The target is a bacterial DUF2849 domain-containing protein.

Target sequence: MNLITGNDLKTGAVTWWTGDGWSTLIEDAVDAGDDAEAIATREEAARRVNVPYVVEAAPGPDGTPRPSHIKERVRALGPTVRPDLTLKPDDPQAIEQVI

Starting antibody Fv, each chain numbered sequentially: VH: EVQLVESGGGLVQPGGSLRLSCAASGFTFSRSEMNWVRQAPGKGLEWVGEIQISSKGGTTHYAESVKGRFTISRDDSKNSLYLQMNSLKTEDTAVYYCARDFNYEPPEGDDDDYGGPWGQGTTVTVSS VL: DIVMTQTPLSLSVTPGQPASISCKSSQSVTLYGKFPFLNWVLQKPGQSPQRLIYEASYRDSGVPDRFSGSGSGTDFTLKISRVEAEDVGVYYCMQVLGNTTFGQGTKLEIK

A model of the two together, with the target as the first chain:
């Protein structure tokens, strides 16, 4: 599965592509297939999402998408993601956010 | 089959420069963070740095020992990772490995590579 | 940087016997008490490193079930229930929460 995630422009909340919009719930996320990068580019250009990117995932035990990267599974906990999930001190994007 | 092949190692004098390449195949390179790791003769593993995916801005991070001297770059159209090494010191002598993202789960199905590859390495010797 | 400390630094084990390697981090590498950013890596003689265990306790694809990982927070353990000749090499723990750092390595040899 190819999911698309990013941050809401108003709230900074973690958000997921639903096929026709964005949801803070990963259970609403859809497989964007081979179009995932094109959709992410389109949605960013339209200013509907901030810093979108493709996340590889598989169906979880209850059908909820499960990202293959541990950092993306942390983001999937909910709409409020601590900006310091990366502990890399020279990442300027991480130091700009406060929860 | 996932493969990473490093090249560009050699003998160089202190203060010199060298550019390493890593050719990737068998996975979606543009979706993977990439790493350089080195191993000095008879020593343990030392992380050199990483580069993020281009859709996240391609941000780089470096070990303090190489910051300001080494530059990581990627070319997703060529499935290639690069390490530009400037102002080389004798302590930079090592085997240099490229590696995929350390944080992914193994793909579904059998895979003998234990969750993704490290390349075979390329040797850099900095000596007068 | 997060310092990773392995003990012991070397093991000499009779084939068929168990082995255990400890890894301690200078600060927690388990985020929210649920997400351990800790891997175990094996470098066999003359080979590149390879991942054995991810997220403290999950075996990578193709890794024999005699390998097991456990722990959370700052304290982690790799166990080999029955050492075989093919298990020789250097074992590293590594954290991937911050800028990646490795333990010193534990050299496993057969008696």
């Amino acid at each position: 599965m190819n999911l698309i995630t990013g941050n809401d422009l108003k709230t900074g909340a973690v958000t997921w592509w639903t096929g026709d919009g964005w949801s803070t719930l990963i259970e609403d996320a859809v497989d964007a297939g081979d179009d995932a990068e094109a959709i992410a580019t389109r949605e960013e250009a339209a200013r509907r999402v901030n810093v979108p990117y493709v996340v590889e995932a598989a169906p979880g035990p209850d059908g909820t998408p499960r990202p293959s990267h541990i950092k993306e599974r942390v983001r999937a906990l909910g709409p409020t993601v601590r900006p310091d999930l990366t502990l890399k001190p020279d990442d300027p994007q991480a130091i700009e956010q406060v929860i | 089959e996932v493969q990473l092949v490093e090249s560009g190692g050699g003998l160089v004098q202190p203060g010199g420069s060298l550019r390493l390449s890593c050719a990737a195949s068998g996975f979606t390179f543009s979706r993977s963070e990439m790493n350089w790791v080195r191993q000095a003769p008879g020593k343990g593993l030392e992380w050199v740095g990483e580069i993020q995916i281009s859709s996240k801005g391609g941000t780089t991070h470096y070990a303090e020992s190489v910051k300001g001297r080494f530059t990581i770059s990627r070319d997703d159209s060529k499935n290639s990772l690069y390490l530009q090494m400037n102002s080389l010191k004798t302590e930079d002598t090592a085997v240099y490995y490229c590696a995929r993202d350390f944080n992914y789960e193994p793909p579904e199905g059998d895979d003998d590579d234990y969750g993704g590859p490290w390349g075979q390495g390329t040797t850099v010797t900095v000596s007068s | 940087d997060i310092v990773m400390t392995q003990t012991p630094l070397s093991l000499s084990v009779t084939p068929g016997q168990p082995a255990s390697i400890s890894c301690k981090s200078s600060q927690s590498v388990t985020l929210y008490g649920k997400f351990p950013f800790l891997n175990w890596v094996l470098q066999k003689p003359g080979q590149s490193p390879q991942r054995l265990i991810y997220e403290a306790s999950y075996r990578d694809s193709g890794v024999p079930d005699r390998f097991s990982g456990s722990g959370s927070g700052t304290d982690f353990t790799l166990k080999i229930s029955r050492v075989e000749a093919e298990d020789v090499g250097v074992y590293y723990c590594m954290q991937v929460l911050g800028n990646t750092t490795f333990g010193q390595g534990t050299k496993l040899e057969i008696k």

All structures and outcomes here are computed predictions, not measurements.

## Variant 1

Problem: Heavy-chain Arg31 hydrogen-bonds to target Asn2, forms salt bridges with Glu37 and Glu56, and touches Val54. Heavy-chain Ser55 and light-chain Val96 only graze the target. Do leucine in place of Arg31, asparagine in place of Ser55 and glutamine in place of Val96 make a stronger partner?

Solution: No, a roughly equivalent one is predicted, so the starting design remains the parent, the best so far. Leu31 touches target Val54 and Glu56, Asn55 meets target Tyr53, and heavy-chain Thr28 hydrogen-bonds to target Glu56. These contacts may offset the lost salt bridges.

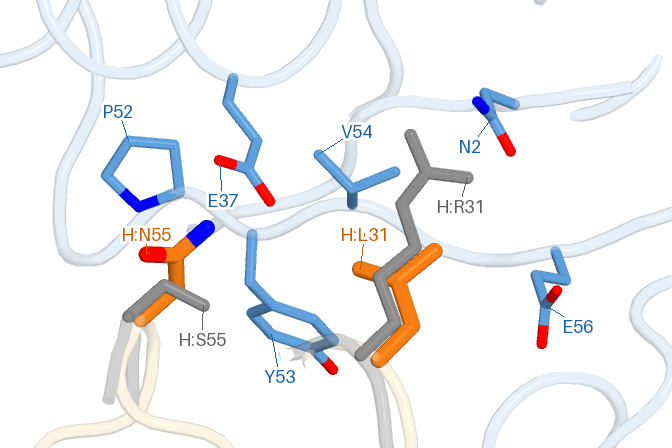
Heavy-chain Leu31 and Asn55 near target Glu37, Tyr53 and Glu56, with old side chains gray, new ones orange and target residues blue. The close-ups each come from a single predicted structure, whose polar contacts are dashed; the text goes by what most predictions agree on, which may be fewer bonds.

## Variant 2

Problem: Heavy-chain Asn103 rests against target Ile70, and their backbones hydrogen-bond. Would serine in its place strengthen the grip?

Solution: No, predicted binding hardly moves, and the parent stays. Ser103 touches target His69 instead, while light-chain Tyr32 gains target Val98, perhaps an even exchange.

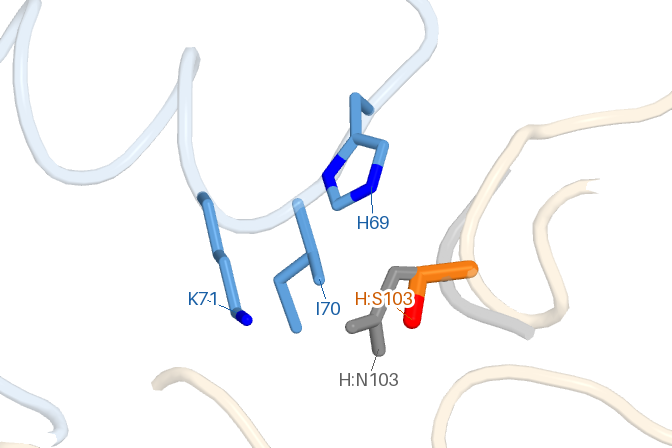
Serine in place of heavy-chain Asn103, near target His69 and Ile70.

## Variant 3

Problem: Heavy-chain Arg31 pairs with target Glu37 and Glu56, heavy-chain Asn103 holds target Ile70, and light-chain Phe35 covers target Ile70, Arg73, Val74 and Leu77. Claim: asparagine in place of Arg31, aspartate in place of Asn103 and leucine in place of Phe35 improve binding. Agree or disagree?

Solution: Disagree; predicted binding is worse. The complex cannot be modelled reliably, so contacts offer no explanation.

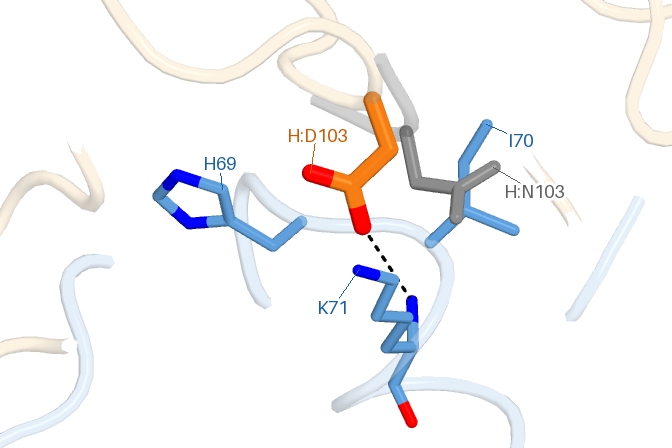
Aspartate in place of heavy-chain Asn103, near target His69 and Ile70.

## Variant 4

Problem: Heavy-chain Ser55 grazes target Val51 to Tyr53, heavy-chain Lys56 pairs with target Glu72, and heavy-chain Glu105 pairs with target Arg66 and Arg73 while hydrogen-bonding to the Ser68 backbone. Do tyrosines in place of Ser55 and Lys56, with proline in place of Glu105, make a stronger partner?

Solution: No, a far weaker one is predicted, with no dependable placement on the target. Removing both charges may contribute, as may proline's inability to donate a backbone hydrogen bond.

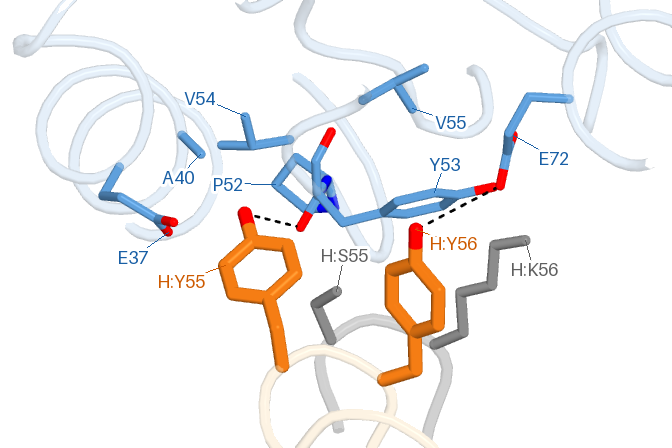
Tyrosines in place of heavy-chain Ser55 and Lys56, near target Tyr53 and Glu72.

## Variant 5

Problem: Light-chain Val96 just brushes target Lys71. Would threonine in its place strengthen the grip?

Solution: Yes, predicted binding strengthens, and this variant becomes the parent. Threonine is similar in shape but more polar. It makes no lasting target contact, so the contacts leave the gain unexplained.

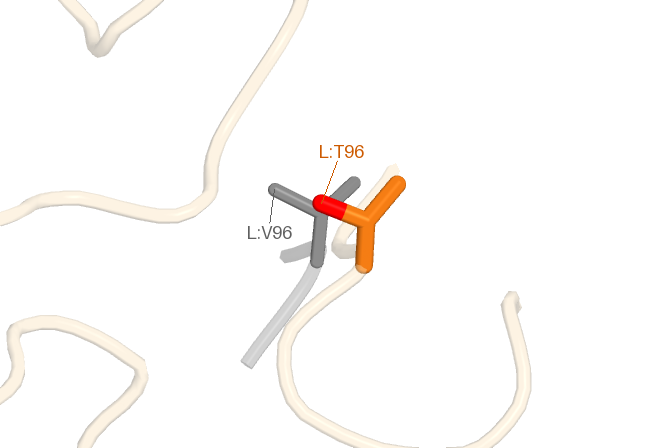
Threonine in place of light-chain Val96, with no target residue close enough to show.

## Variant 6

Problem: Heavy-chain Arg31 pairs with target Glu37 and Glu56, and light-chain Phe37 lies against target Ile70, Lys71 and Leu87. Claim: glycine in place of Arg31 and histidine in place of Phe37 improve binding. Agree or disagree?

Solution: Disagree; predicted binding is far worse. The binder shifts, Gly31 has no stable contact, and His37 keeps only target Ile70. Lost packing at either site could be responsible.

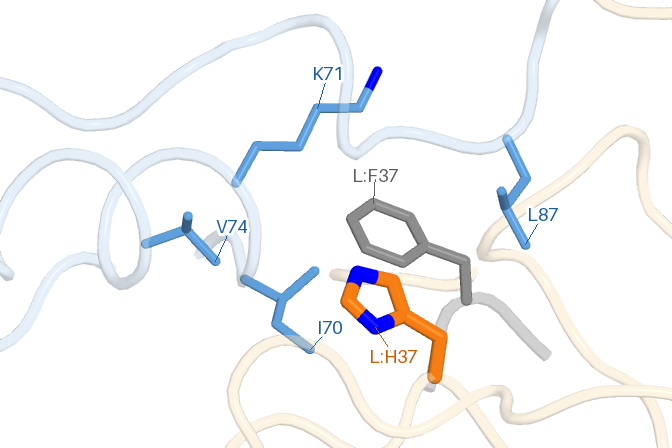
Histidine in place of light-chain Phe37, near target Ile70, Lys71 and Leu87.

## Variant 7

Problem: Heavy-chain Ser30 has no consistent target contact. Does arginine in its place make a stronger partner?

Solution: No, an equivalent one is predicted, and the parent stays. Arg30 forms a salt bridge with target Glu37 and the binder shifts. The cost of drawing these charges out of water may cancel their attraction.

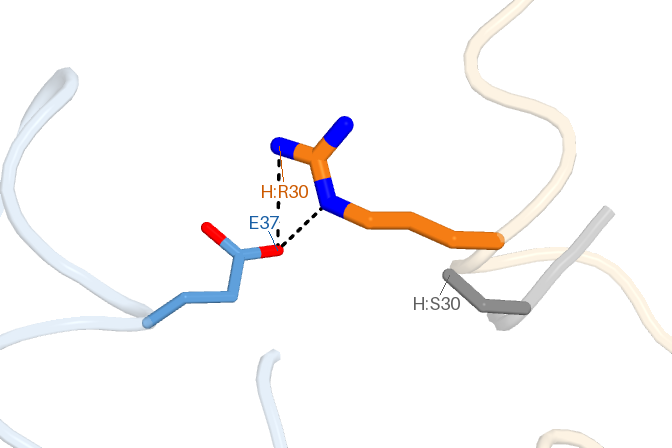
Arginine in place of heavy-chain Ser30, near target Glu37.

## Variant 8

Problem: Light-chain Phe35 covers the target's helical residues Ile70, Arg73, Val74 and Leu77. Would leucine in its place strengthen the grip?

Solution: No, the modelled grip weakens greatly. Leu35 only skims target Ile70 and Val74. Although hydrophobic, leucine probably cannot span this largely nonpolar patch as the broad ring does.

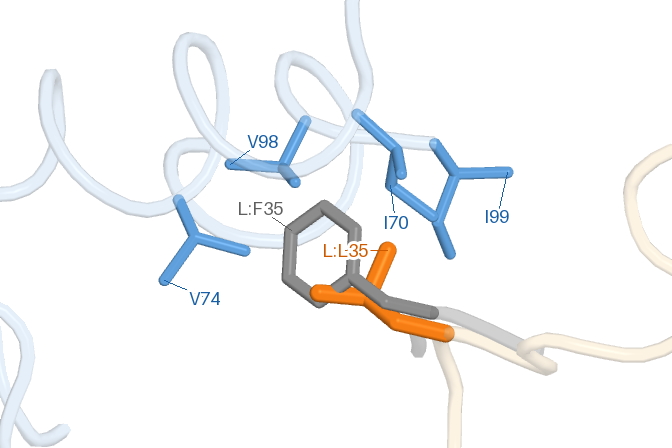
Leucine in place of light-chain Phe35, near target Ile70 and Val74, with the parent overlaid on the new pose.

## Variant 9

Problem: Heavy-chain Ser55 grazes target Val51 to Tyr53, and heavy-chain Tyr104 leans on target Ser68 and His69. Claim: glycine in place of Ser55 and serine in place of Tyr104 improve binding. Agree or disagree?

Solution: Agree; predicted binding is better, making this the parent. Gly55 keeps the same faint contacts, and Ser104 touches only target Ser68. The binder shifts, and heavy-chain Glu33 settles against target His69, taking over a hydrogen bond from heavy-chain Asp101. Smaller residues may permit this fit, though neither substitution is tested alone.

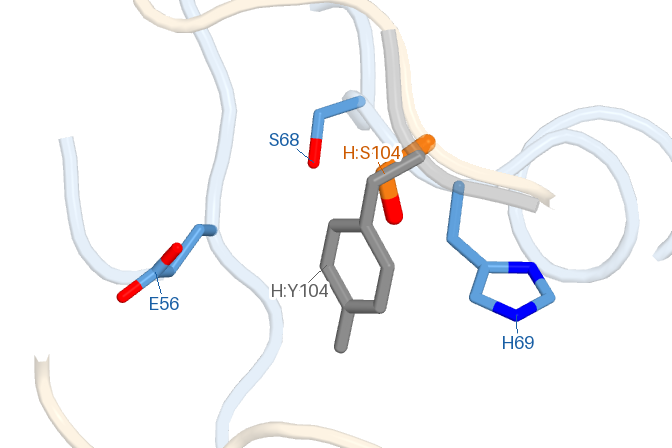
Serine in place of heavy-chain Tyr104, near target Ser68 and His69.

## Variant 10

Problem: Heavy-chain Glu108 touches target Ala58. Does phenylalanine in its place make a stronger partner?

Solution: No, a comparable one is predicted, and the parent stays. Phe108 touches the same alanine, suggesting that this contact is insensitive to side-chain chemistry.

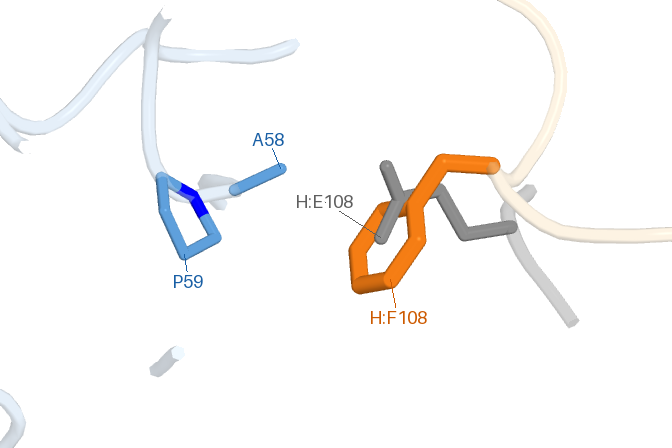
Phenylalanine in place of heavy-chain Glu108, near target Ala58 and Pro59.

## Variant 11

Problem: Heavy-chain Lys56 touches target Tyr53 and pairs with Glu72, while heavy-chain Glu105 pairs with target Arg66 and Arg73. Would arginine in place of Lys56 and tyrosine in place of Glu105 strengthen the grip?

Solution: No, the predicted grip is far weaker. The binder shifts, but Arg56 preserves lysine's contacts. Tyr105 keeps the backbone bond to target Ser68 and hydrogen-bonds to target Arg66, yet loses both salt bridges, which is the likelier cause.

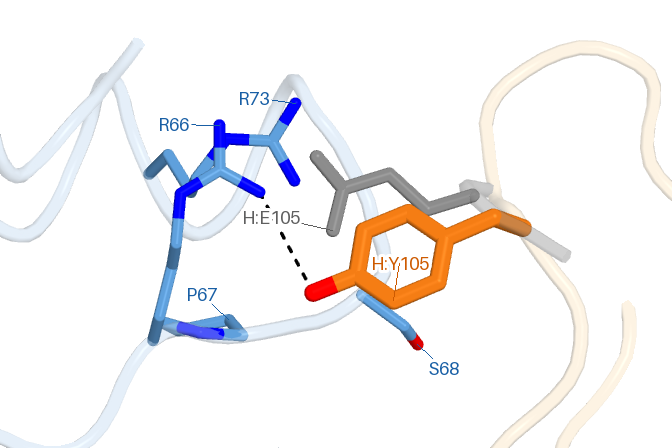
Tyrosine in place of heavy-chain Glu105, near target Arg66, Ser68 and Arg73.

## Variant 12

Problem: Heavy-chain Ile53 and Ser104 touch target Tyr53 and Ser68 respectively, and light-chain Tyr32 lies on target Leu77 and Val81 to Pro83. Claim: tryptophan in place of Ile53, histidine in place of Ser104 and aspartate in place of Tyr32 improve binding. Agree or disagree?

Solution: Disagree; computed binding is far worse, despite new links that include His104 to target Glu56 and Asp32 to target Arg82. The binder shifts, the tyrosine's packing disappears, and heavy-chain Arg31 releases target Asn2 and Glu56. These losses probably outweigh the polar gains.

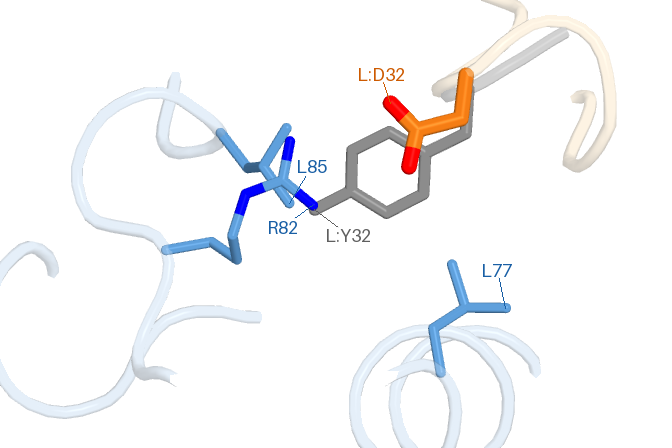
Aspartate in place of light-chain Tyr32, near target Leu77 and Arg82, with the parent overlaid on the new pose.

## Variant 13

Problem: Heavy-chain Ser30 lacks a stable contact, heavy-chain Arg31 engages target Asn2, Glu37, Val54 and Glu56, and light-chain Pro36 brushes target Ile70. Do arginine in place of Ser30, tyrosine in place of Arg31 and valine in place of Pro36 make a stronger partner?

Solution: Yes, a stronger one is predicted, and it becomes the parent. Arg30 pairs with target Glu37, Tyr31 lies across target Glu37, Val54 and Glu56, and Val36 still only brushes target Ile70. Arg30 alone brought no gain in an earlier parent, so its charge may work best beside the ring, though valine could also contribute.

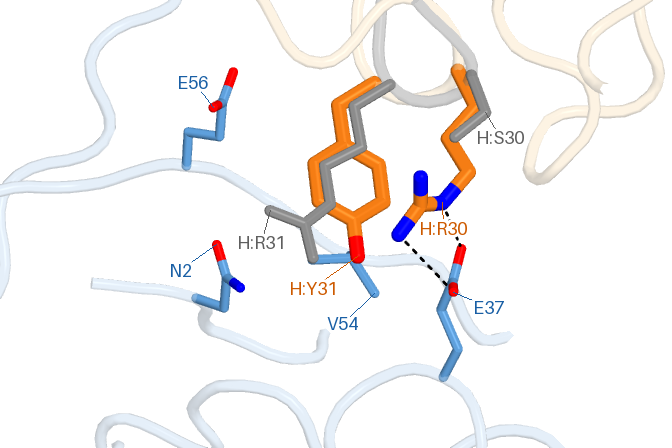
Arginine and tyrosine in place of heavy-chain Ser30 and Arg31, near target Glu37, Val54 and Glu56.

## Variant 14

Problem: Heavy-chain Arg30 and Tyr31 together cover target Glu37, Val54 and Glu56, and heavy-chain Ser104 touches target Ser68. Would serine in place of Arg30, arginine in place of Tyr31 and tyrosine in place of Ser104 strengthen the grip?

Solution: No, the modelled grip weakens sharply. Arg31 recovers its old contacts, but Ser30 holds nothing, and the binder shifts as target His69 passes from heavy-chain Glu33 back to Asp101. Undoing parts of two earlier gains probably compounds the loss.

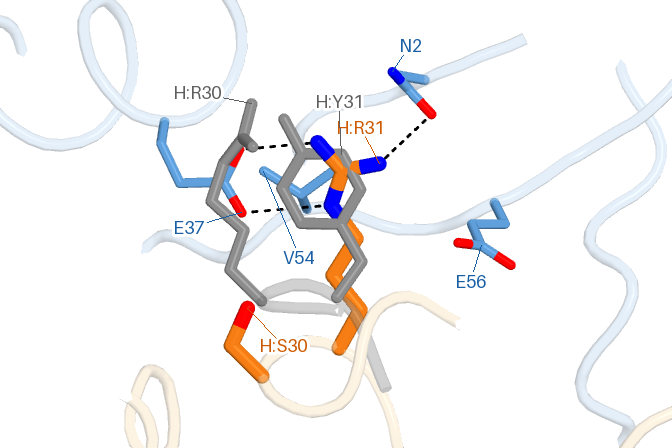
Serine and arginine in place of heavy-chain Arg30 and Tyr31, near target Asn2, Glu37 and Glu56.

## Variant 15

Problem: Light-chain Phe35 now contacts target Ile70, Arg73, Val74, Leu77 and Ile99. Claim: leucine in its place improves this parent. Agree or disagree?

Solution: Disagree; predicted binding is worse. Leu35 retains only target Ile70, again suggesting that this patch needs the ring's breadth.

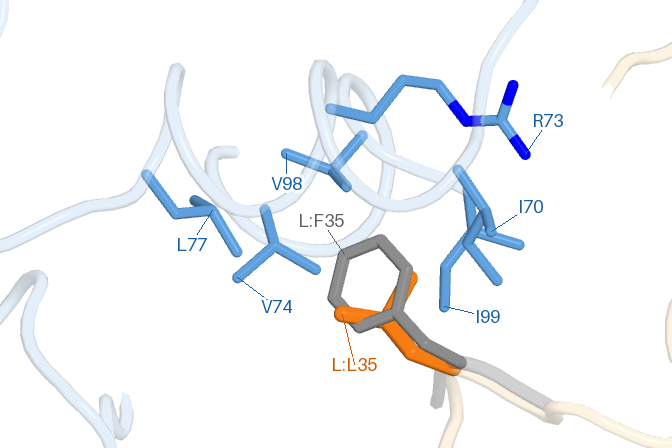
Leucine in place of light-chain Phe35, near target Ile70, Val74 and Leu77.

## What the target wants

Variant 13 is the best design, predicted to bind far better than the start. It carries heavy-chain Arg30, Tyr31, Gly55 and Ser104, with light-chain Val36 and Thr96.

Final sequence: VH: EVQLVESGGGLVQPGGSLRLSCAASGFTFRYSEMNWVRQAPGKGLEWVGEIQISGKGGTTHYAESVKGRFTISRDDSKNSLYLQMNSLKTEDTAVYYCARDFNSEPPEGDDDDYGGPWGQGTTVTVSS VL: DIVMTQTPLSLSVTPGQPASISCKSSQSVTLYGKFVFLNWVLQKPGQSPQRLIYEASYRDSGVPDRFSGSGSGTDFTLKISRVEAEDVGVYYCMQTLGNTTFGQGTKLEIK

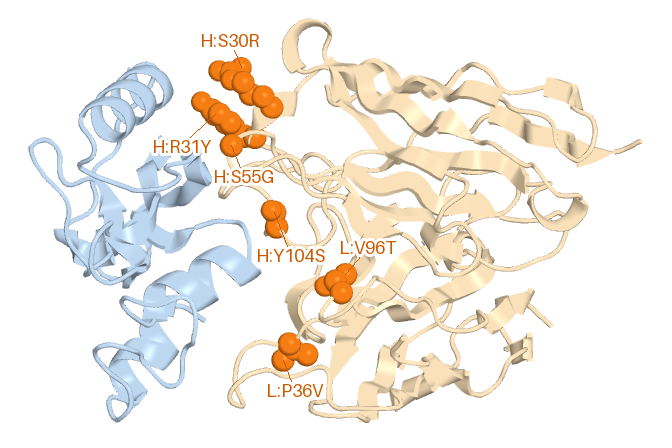
The final complex, with the target pale blue, the binder pale orange and substituted side chains as orange spheres.

The predictions favor aromatic rings at light-chain positions 35 and, less certainly, 32 and 37, covering the target surface from Ile70 to Pro83. They also favor complementary charges: heavy-chain Glu105 against target Arg66 and Arg73, supported in the model by light-chain Glu55 against target Arg73 and heavy-chain Lys56 against target Glu72.

On the heavy chain, Arg30 beside Tyr31 appears to suit target Glu37, Val54 and Glu56. Small residues at heavy-chain positions 55 and 104 are favored together, while heavy-chain Asn103 and Glu105 hydrogen-bond to the target's backbone. Threonine is favored at light-chain position 96 without steady contact.

The predictions argue against shrinking light-chain Phe35 and, on the evidence of combined substitutions, against neutralizing heavy-chain Glu105, stripping the side chain from heavy-chain position 31, or trading broad packing for extra polar contacts.